Mutating a nanobody against a DUF1844 domain-containing protein

Target, a DUF1844 domain-containing protein: MSDTSPAASPASHDAPQTPGFDAMTRDIADVPAVEVITTVAVHLMSAAAVNLGLAEEGEAHKDLDEARKLIQALAGLMDASATEISSFHAAPLRDGLKSLQLAFREASLVPDEPGQGPGEKYTGPVFG

Starting nanobody (numbered sequentially, not by an antibody scheme): EVQLVESGGGLVQPGGSLRLSCAASGFTFSLFSMSWVRQAPGKGLEWIGRINFLGDTYYNPSLKSLVTISRDNSKNTLYLQMNSLRAEDTATYYCARSRLGDYFGPYDGIDGLVYWGQGTTVTVSS

This is the structural model for those sequences.
Amino acid sequence: MSDTSPAASPASHDAPQTPGFDAMTRDIADVPAVEVITTVAVHLMSAAAVNLGLAEEGEAHKDLDEARKLIQALAGLMDASATEISSFHAAPLRDGLKSLQLAFREASLVPDEPGQGPGEKYTGPVFG
Amino acid sequence: EVQLVESGGGLVQPGGSLRLSCAASGFTFSLFSMSWVRQAPGKGLEWIGRINFLGDTYYNPSLKSLVTISRDNSKNTLYLQMNSLRAEDTATYYCARSRLGDYFGPYDGIDGLVYWGQGTTVTVSS
């Protein structure tokens, strides 16, 4: 074991943490579970949006197979975590998920049957 | 095409309050962080604050007690509430949108703001 432990050397010498990155830059041992879950949900949502061509790069990154996987994972996470996510964050997360599901359907050449689209196992059918 | 249209500016007396609106279209508003920025006559840009798509807000410390940022995803609208206005708050106020995925980026003020509105002018004078 090294006796020159890096834990005695805090990261902050005179620079405060940047707003919006607290969950990603703190020691994971100090991050509440709900913040970890919310952060993961946001990452899944962002990645799905990229794969739907909603980023500034547009259709260059469009990949519906990847988007389906990410939307499915997001919906499952939110369903499993329904009682853990704050009510303040729950509504915008549900709005974002619905936006992704609708964008996926719009992008599909052959739309899934109602209830068969990504995440709809957890949310039920999505209507525009 | 991304469009951001600010409104609600005008003449207001010192000590007054004003709410500005920013109507957004041409993108999936619910997935983006949004910011307010202002520019006083003859001065540089001053970042006011940011609201991410989850509703969390971050403010310029010098303005934090004077402003409140909110959003309504069902109306694709961003808001700036300003209270106790002073002559130095006379400026053109802009709304701006970040890149997709800039939810967790460092506080950078105006860096990373990709689309800007045309602005609405607020004049604080008796």

All structures and binding outcomes here are computational predictions, and none was measured in an assay.

Mutant 1. R97H replaced a CDR3 arginine that formed a salt bridge with target E56. After this mutation, the binder was predicted to hold the target more loosely than the starting design did. No reliable pose emerged, but histidine is shorter and mostly uncharged, so it probably could not keep the bridge.

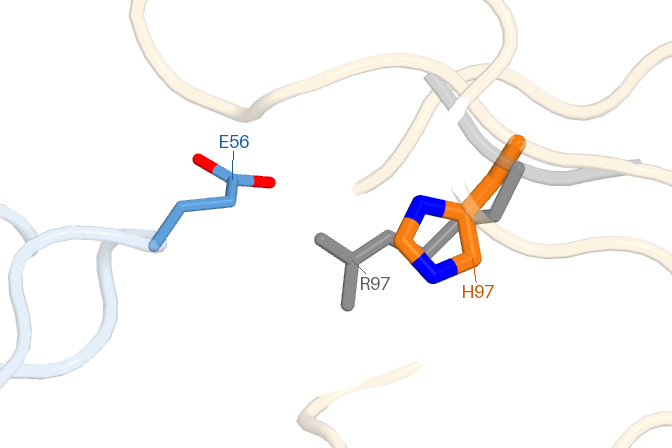
R97H beside target E56, overlaid on the earlier pose, with the old side chain gray, the new one orange and target residues blue. In every panel, a dashed line is a polar contact in that particular model; some don't hold up in repeat predictions, and the text doesn't count them.

Mutant 2. T28S/F32W changed two peripheral CDR1 residues: T28 grazed target L54 and S99, and F32 grazed target L54 and E56. The variant was modelled as a compromised binder. Its placement was too uncertain to interpret, though tryptophan may have been too bulky for that edge.

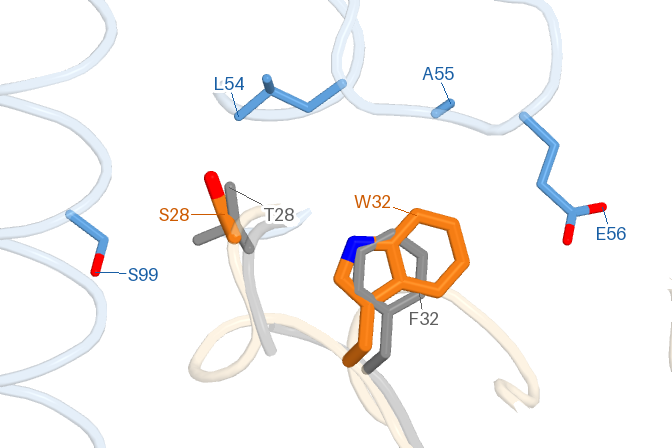
T28S/F32W with target L54, A55, E56 and S99.

Mutant 3. F32W/Y103N paired the same tryptophan with a change to CDR3 Y103, which rested on target V42 and S46. For this pair, the prediction was looser binding. Again there was no trustworthy pose. Losing the tyrosine ring could have cost packing, but F32W might equally have been responsible.

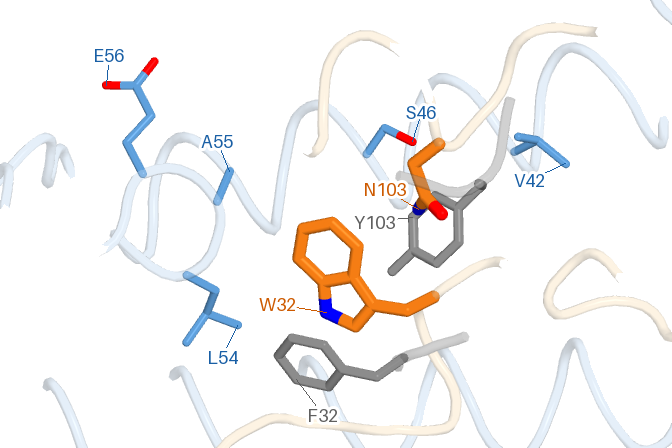
F32W/Y103N with target V42, S46, L54, A55 and E56.

Mutant 4. G105S added a small side chain at a CDR3 position with no stable target contact. It left predicted binding about where it was, so the starting sequence remained the working design. The pose shifted, but serine found no partner either, which probably explains the indifference.

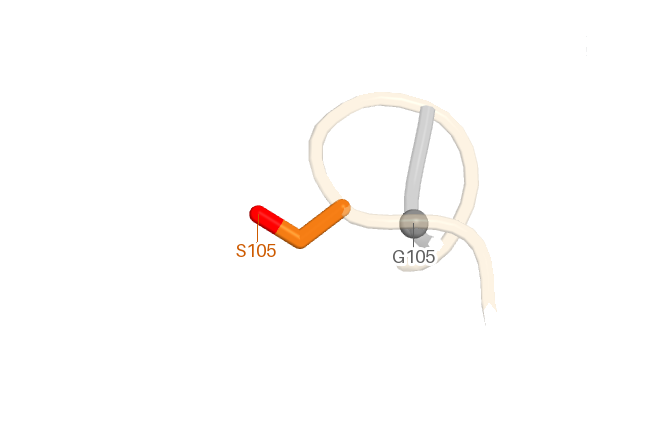
G105S, with the old binder overlaid on the new pose and no target residue near enough to draw.

Mutant 5. F53I replaced a CDR2 ring that lay against target V42, M45 and L93. Afterward, the binder was predicted to grip the target more tightly, and this became the working design. In a shifted pose, I53 packed only against V42. The contacts alone do not explain the gain; perhaps a smaller hydrophobic side chain let the loop settle more comfortably against the helices.

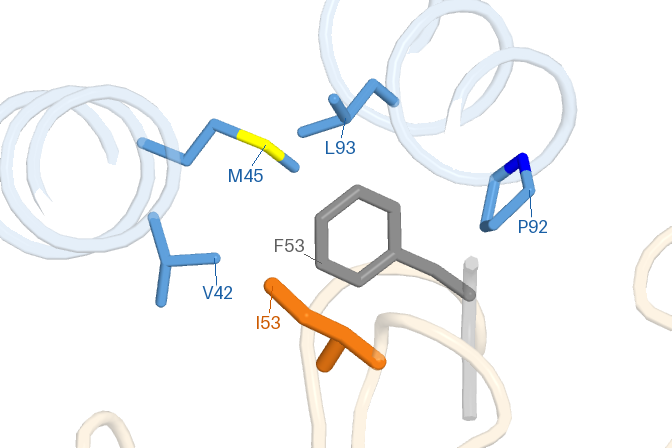
F53I with target V42, M45, P92 and L93.

Mutant 6. L54I/I110R altered binder L54 in CDR2, which contacted target V42, H89 and L93, and CDR3 I110, which had no steady partner. The variant behaved as a poorer binder in the model and was dropped. I54 kept the same partners and R110 brushed target S12. As the pose moved, binder R99 gained a salt bridge to target E57, but binder D56 and Y103 lost their packing on target H89 and V42, respectively. Those losses may have outweighed the new contacts.

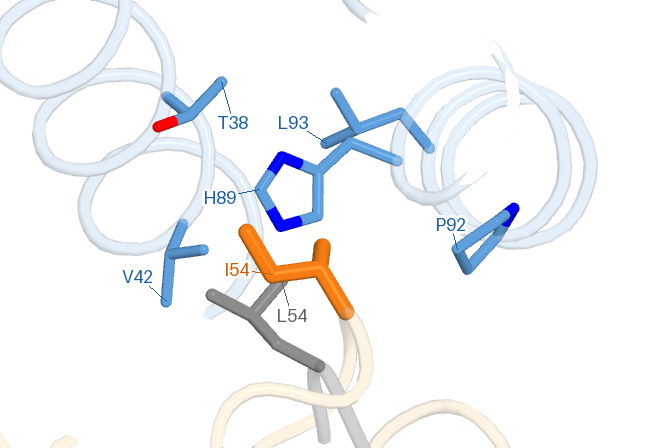
L54I with target T38, V42, H89, P92 and L93.

Mutant 7. G105S/Y107D changed two CDR3 residues: G105 had no lasting contact, and Y107 only skimmed target P16. Here the computed result was tighter binding, and both mutations were carried forward. Neither new residue engaged the target steadily, although binder S30 gained packing against target D95. Since G105S alone had been neutral on the earlier background, Y107D or the combination probably helped indirectly.

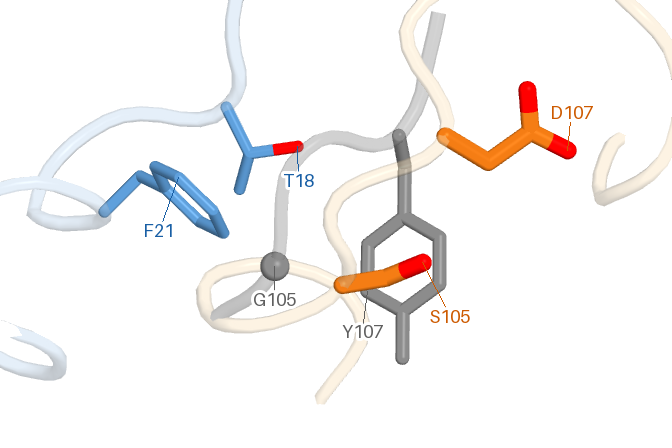
G105S/Y107D with target T18 and F21.

Mutant 8. Y58V shortened a CDR2 residue that leaned on target H13, Q17 and P19, near the N-terminus. It impaired predicted binding and was not kept. V58 made no stable contact, and in the shifted pose binder S30 and framework N73 lost their hold on target D95. Valine probably lacked the reach of the aromatic ring.

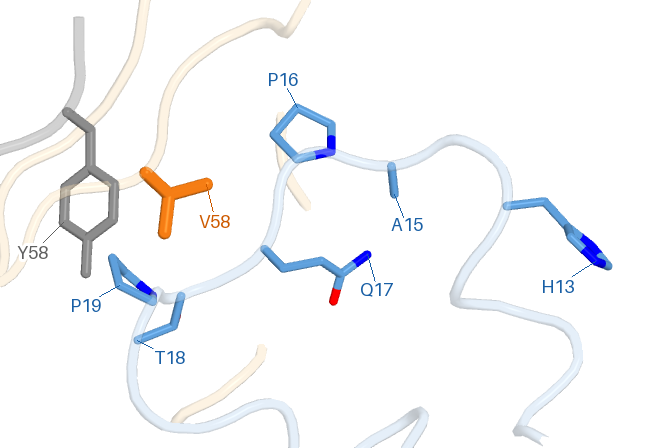
Y58V with target H13, A15, P16, Q17, T18 and P19.

Mutant 9. L100V/D107L changed binder L100, which sat on target A49, V50 and A55, and its noncontacting CDR3 neighbor D107. After these mutations, the predicted hold was far looser than the working design's. V100 touched target S46 and A55 but no longer A49 or V50, while L107 stayed unengaged. The pose moved, and binder S30 lost its contacts with target D95 and S99. Valine may have been too short for the nonpolar patch, though D107L could also have undone an earlier benefit.

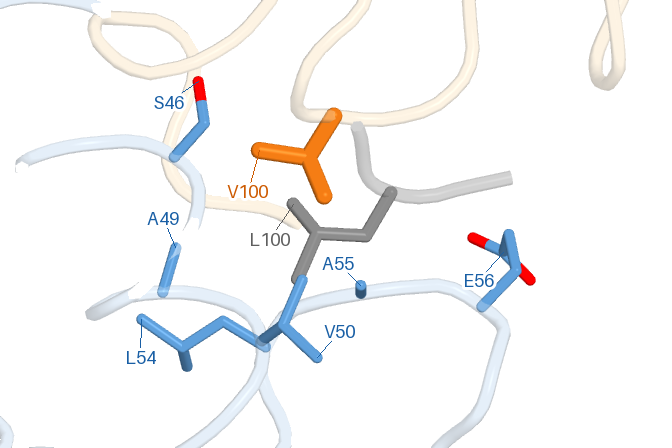
L100V with target S46, A49, V50, L54, A55 and E56.

Mutant 10. S30T/Y59F modified CDR1 S30, which packed against target D95 and hydrogen-bonded to target S99, and CDR2 Y59, which had no steady contact. The variant was modelled as a greatly improved binder and became the working design. The pose shifted, yet T30 kept the same partners and F59 gained none, so these contacts do not explain the gain. Threonine's methyl group might have steadied the hydrogen-bonding hydroxyl, but neither mutation was tested alone.

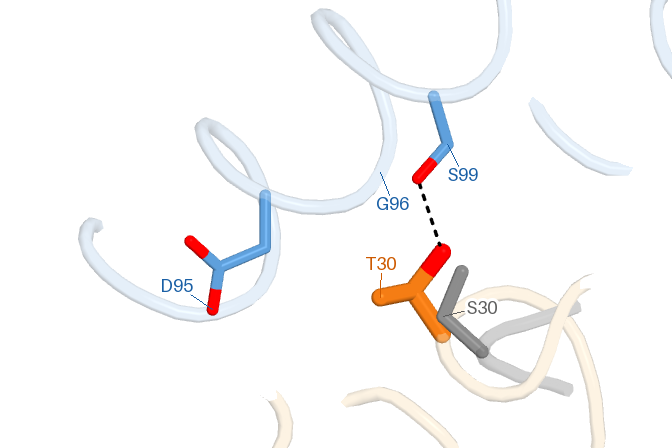
S30T with target D95, G96 and S99.

Mutant 11. G109D introduced a charge at a CDR3 position with no persistent target contact. This one was predicted to bind much like the working design, which stayed unchanged. The pose shifted and binder Y58 picked up target P19, but D109 found no partner and presumably faced solvent.

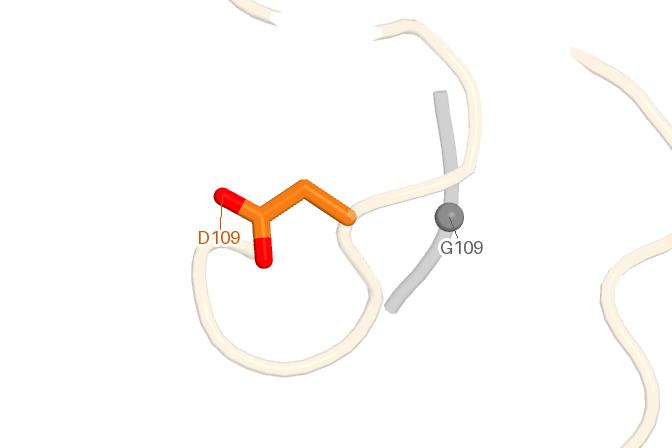
G109D, with the old binder overlaid on the new pose and no target residue within drawing range.

Mutant 12. I53T/F104N made two hydrophobic residues polar: I53 contacted target V42, and CDR3 F104 covered target V42 and H43. The pair weakened computed binding and was set aside. In the altered pose, T53 only grazed target V42, M45 and P92, N104 had no stable contact, and binder L31 left target M45. The surface around V42 likely needed nonpolar cover, though the blame cannot be divided between the mutations.

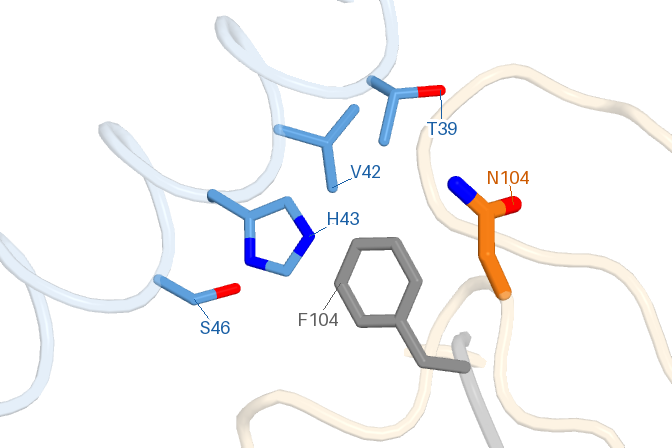
F104N with target T39, V42, H43 and S46.

Mutant 13. L31V/S105Y trimmed CDR1 L31, which lay on target M45 and L100, and enlarged the noncontacting S105. Afterward, the binder was expected to hold on about as tightly as the working design, and neither mutation was adopted. With a shift in pose, V31 packed against target M45 and A49, binder T28 reached target L54, and Y105 remained free. A smaller hydrophobic residue apparently sufficed beside M45.

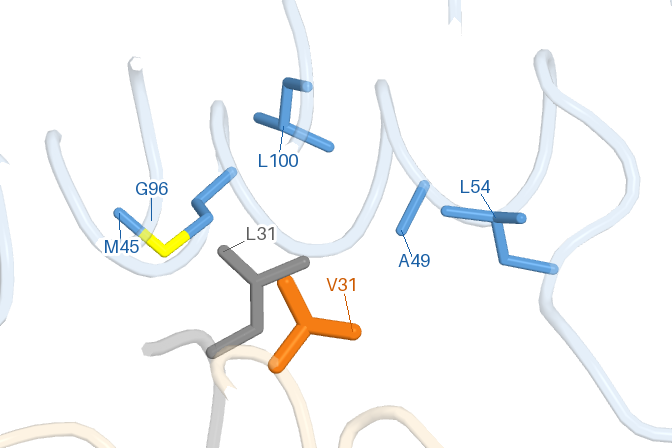
L31V with target M45, A49, L54, G96 and L100.

Mutant 14. R99K/D108L changed CDR3 R99, which rested against target E56, and D108, which brushed target H13. The variant was modelled as equivalent to the working design and was not retained. K99 still packed against E56, suggesting that another long, positive side chain could do the job. L108 reached target Q17 and binder Y58 reached target P19, without evident benefit.

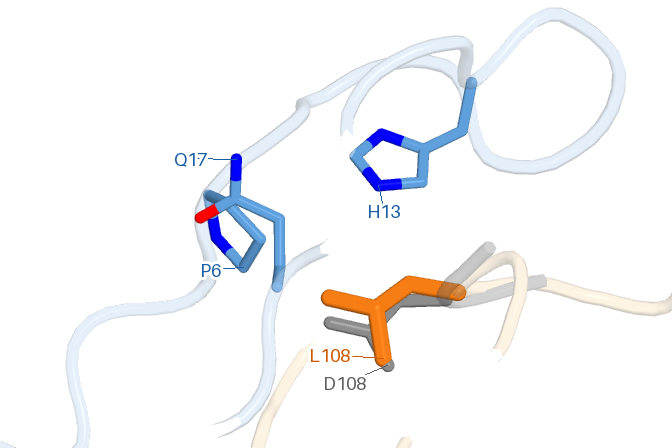
D108L with target P6, H13 and Q17, the old binder overlaid on the new pose.

Mutant 15. T30S/S98A reverted T30, the partner of target D95 and S99, and removed the hydroxyl from CDR3 S98, which lightly touched target E56. For this combination, looser binding was predicted. Both new residues kept their predecessors' contacts, leaving no obvious cause. The result fit a preference for threonine at binder position 30, but S98A may have contributed.

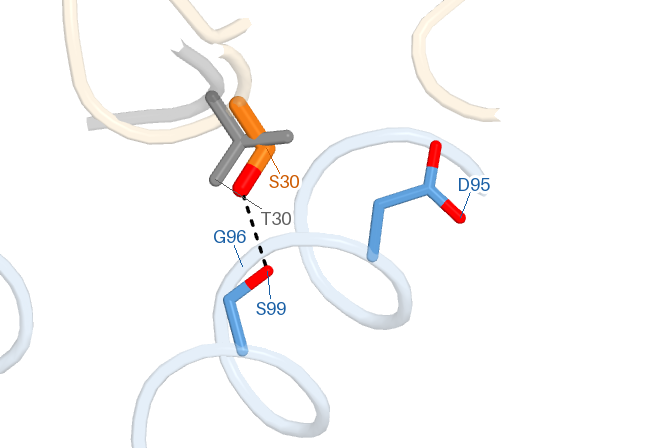
T30S with target D95, G96 and S99.

Mutant 16. Y58F/L100Y changed binder Y58, now resting on target T18, and binder L100, which packed against target A49, V50 and A55 and made a backbone hydrogen bond to target E56. The pair severely impaired predicted binding. Both new rings made only glancing contact, and that hydrogen bond disappeared. In the shifted pose, binder T30 lost its packing on target D95, N73 its hydrogen bond to D95, and L31 its contact with target M45. Tyrosine was plausibly too large for the leucine's site, although Y58F was not tested separately.

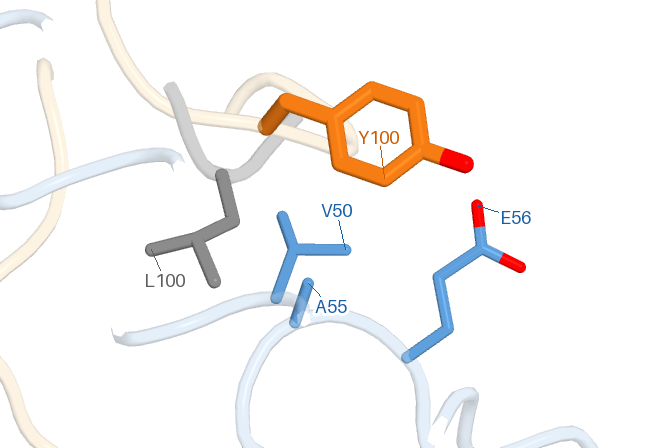
L100Y with target V50, A55 and E56, the old binder overlaid on the new pose.

Mutant 17. T30S/G55P again reverted the residue contacting target D95 and S99, and replaced a CDR2 glycine that skimmed target F88. After these mutations, the modelled grip was far looser than the working design's. The pose moved, S30 only grazed S99, and binder L31 lost target M45. P55 still brushed F88, but neighboring binder D56 lost its hydrogen bond and packing with target H89. Proline's restricted backbone may have distorted the turn, adding to any cost of T30S.

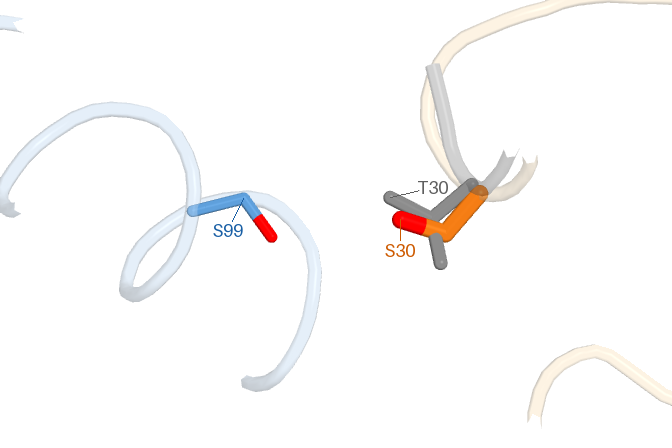
T30S with target S99, the old binder overlaid on the new pose.

Mutant 18. L54V/Y103L shrank binder L54, which contacted target V42, H89 and L93, and Y103, which also lay on V42. The variant behaved as a compromised binder in the predictions and was dropped. V54 kept its partners, but in the shifted pose L103 moved to target H43 and binder F104 also lost V42. Thinner cover over V42 is a plausible cause, and either mutation could have produced it.

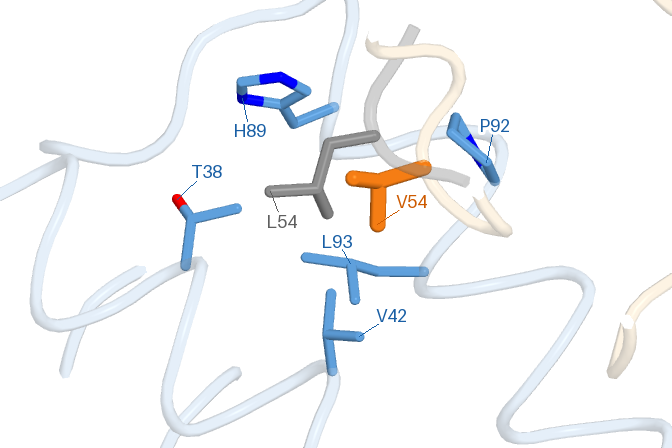
L54V with target T38, V42, H89, P92 and L93.

The best design overall was mutant 10, carrying S30T/F53I/Y59F/G105S/Y107D. It was predicted to bind far better than the starting nanobody, and its interface was modelled with confidence.

Final sequence: EVQLVESGGGLVQPGGSLRLSCAASGFTFTLFSMSWVRQAPGKGLEWIGRINILGDTYFNPSLKSLVTISRDNSKNTLYLQMNSLRAEDTATYYCARSRLGDYFSPDDGIDGLVYWGQGTTVTVSS

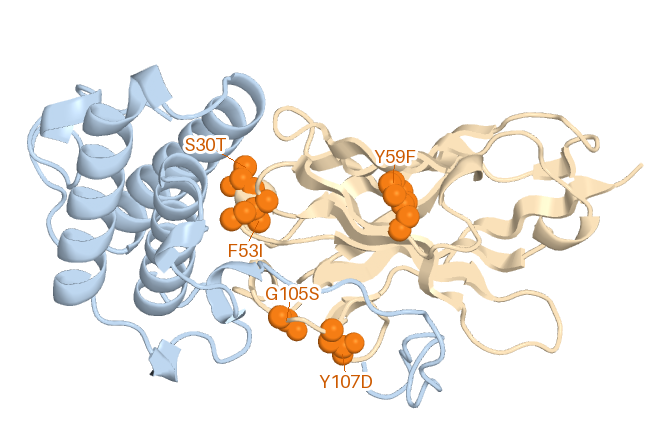
The whole final complex, with the target pale blue, the binder pale orange and side chains that differ from the start as orange spheres.

For this target, the predictions favored well-fitted hydrophobic side chains over the helices. Binder I53, L54, Y103 and F104 converged on target V42, with isoleucine preferred to phenylalanine at 53. Leucine or valine at binder 31 covered target M45. Binder L100 suited target A49, V50 and A55, and Y58 reached the target's N-terminal region where valine did not.

Around that core, the predictions favored polar anchors: binder R97 paired with target E56, binder D56 with target H89, binder N73 with target D95, and binder T30 with target D95 and S99. Binder F59 and D107 arrived in improved pairs and are reasonable to keep, although their individual roles remain unresolved.

The predictions argued against histidine at binder 97 and, on the evidence of paired mutations, against polar residues at 53 and 104, smaller residues at 103, valine or tyrosine at 100, beta-branched residues at 54, tryptophan at 32 and proline at 55. Positions 105, 108 and 109 tolerated the substitutions tried, and extra peripheral contacts did not by themselves improve predicted binding.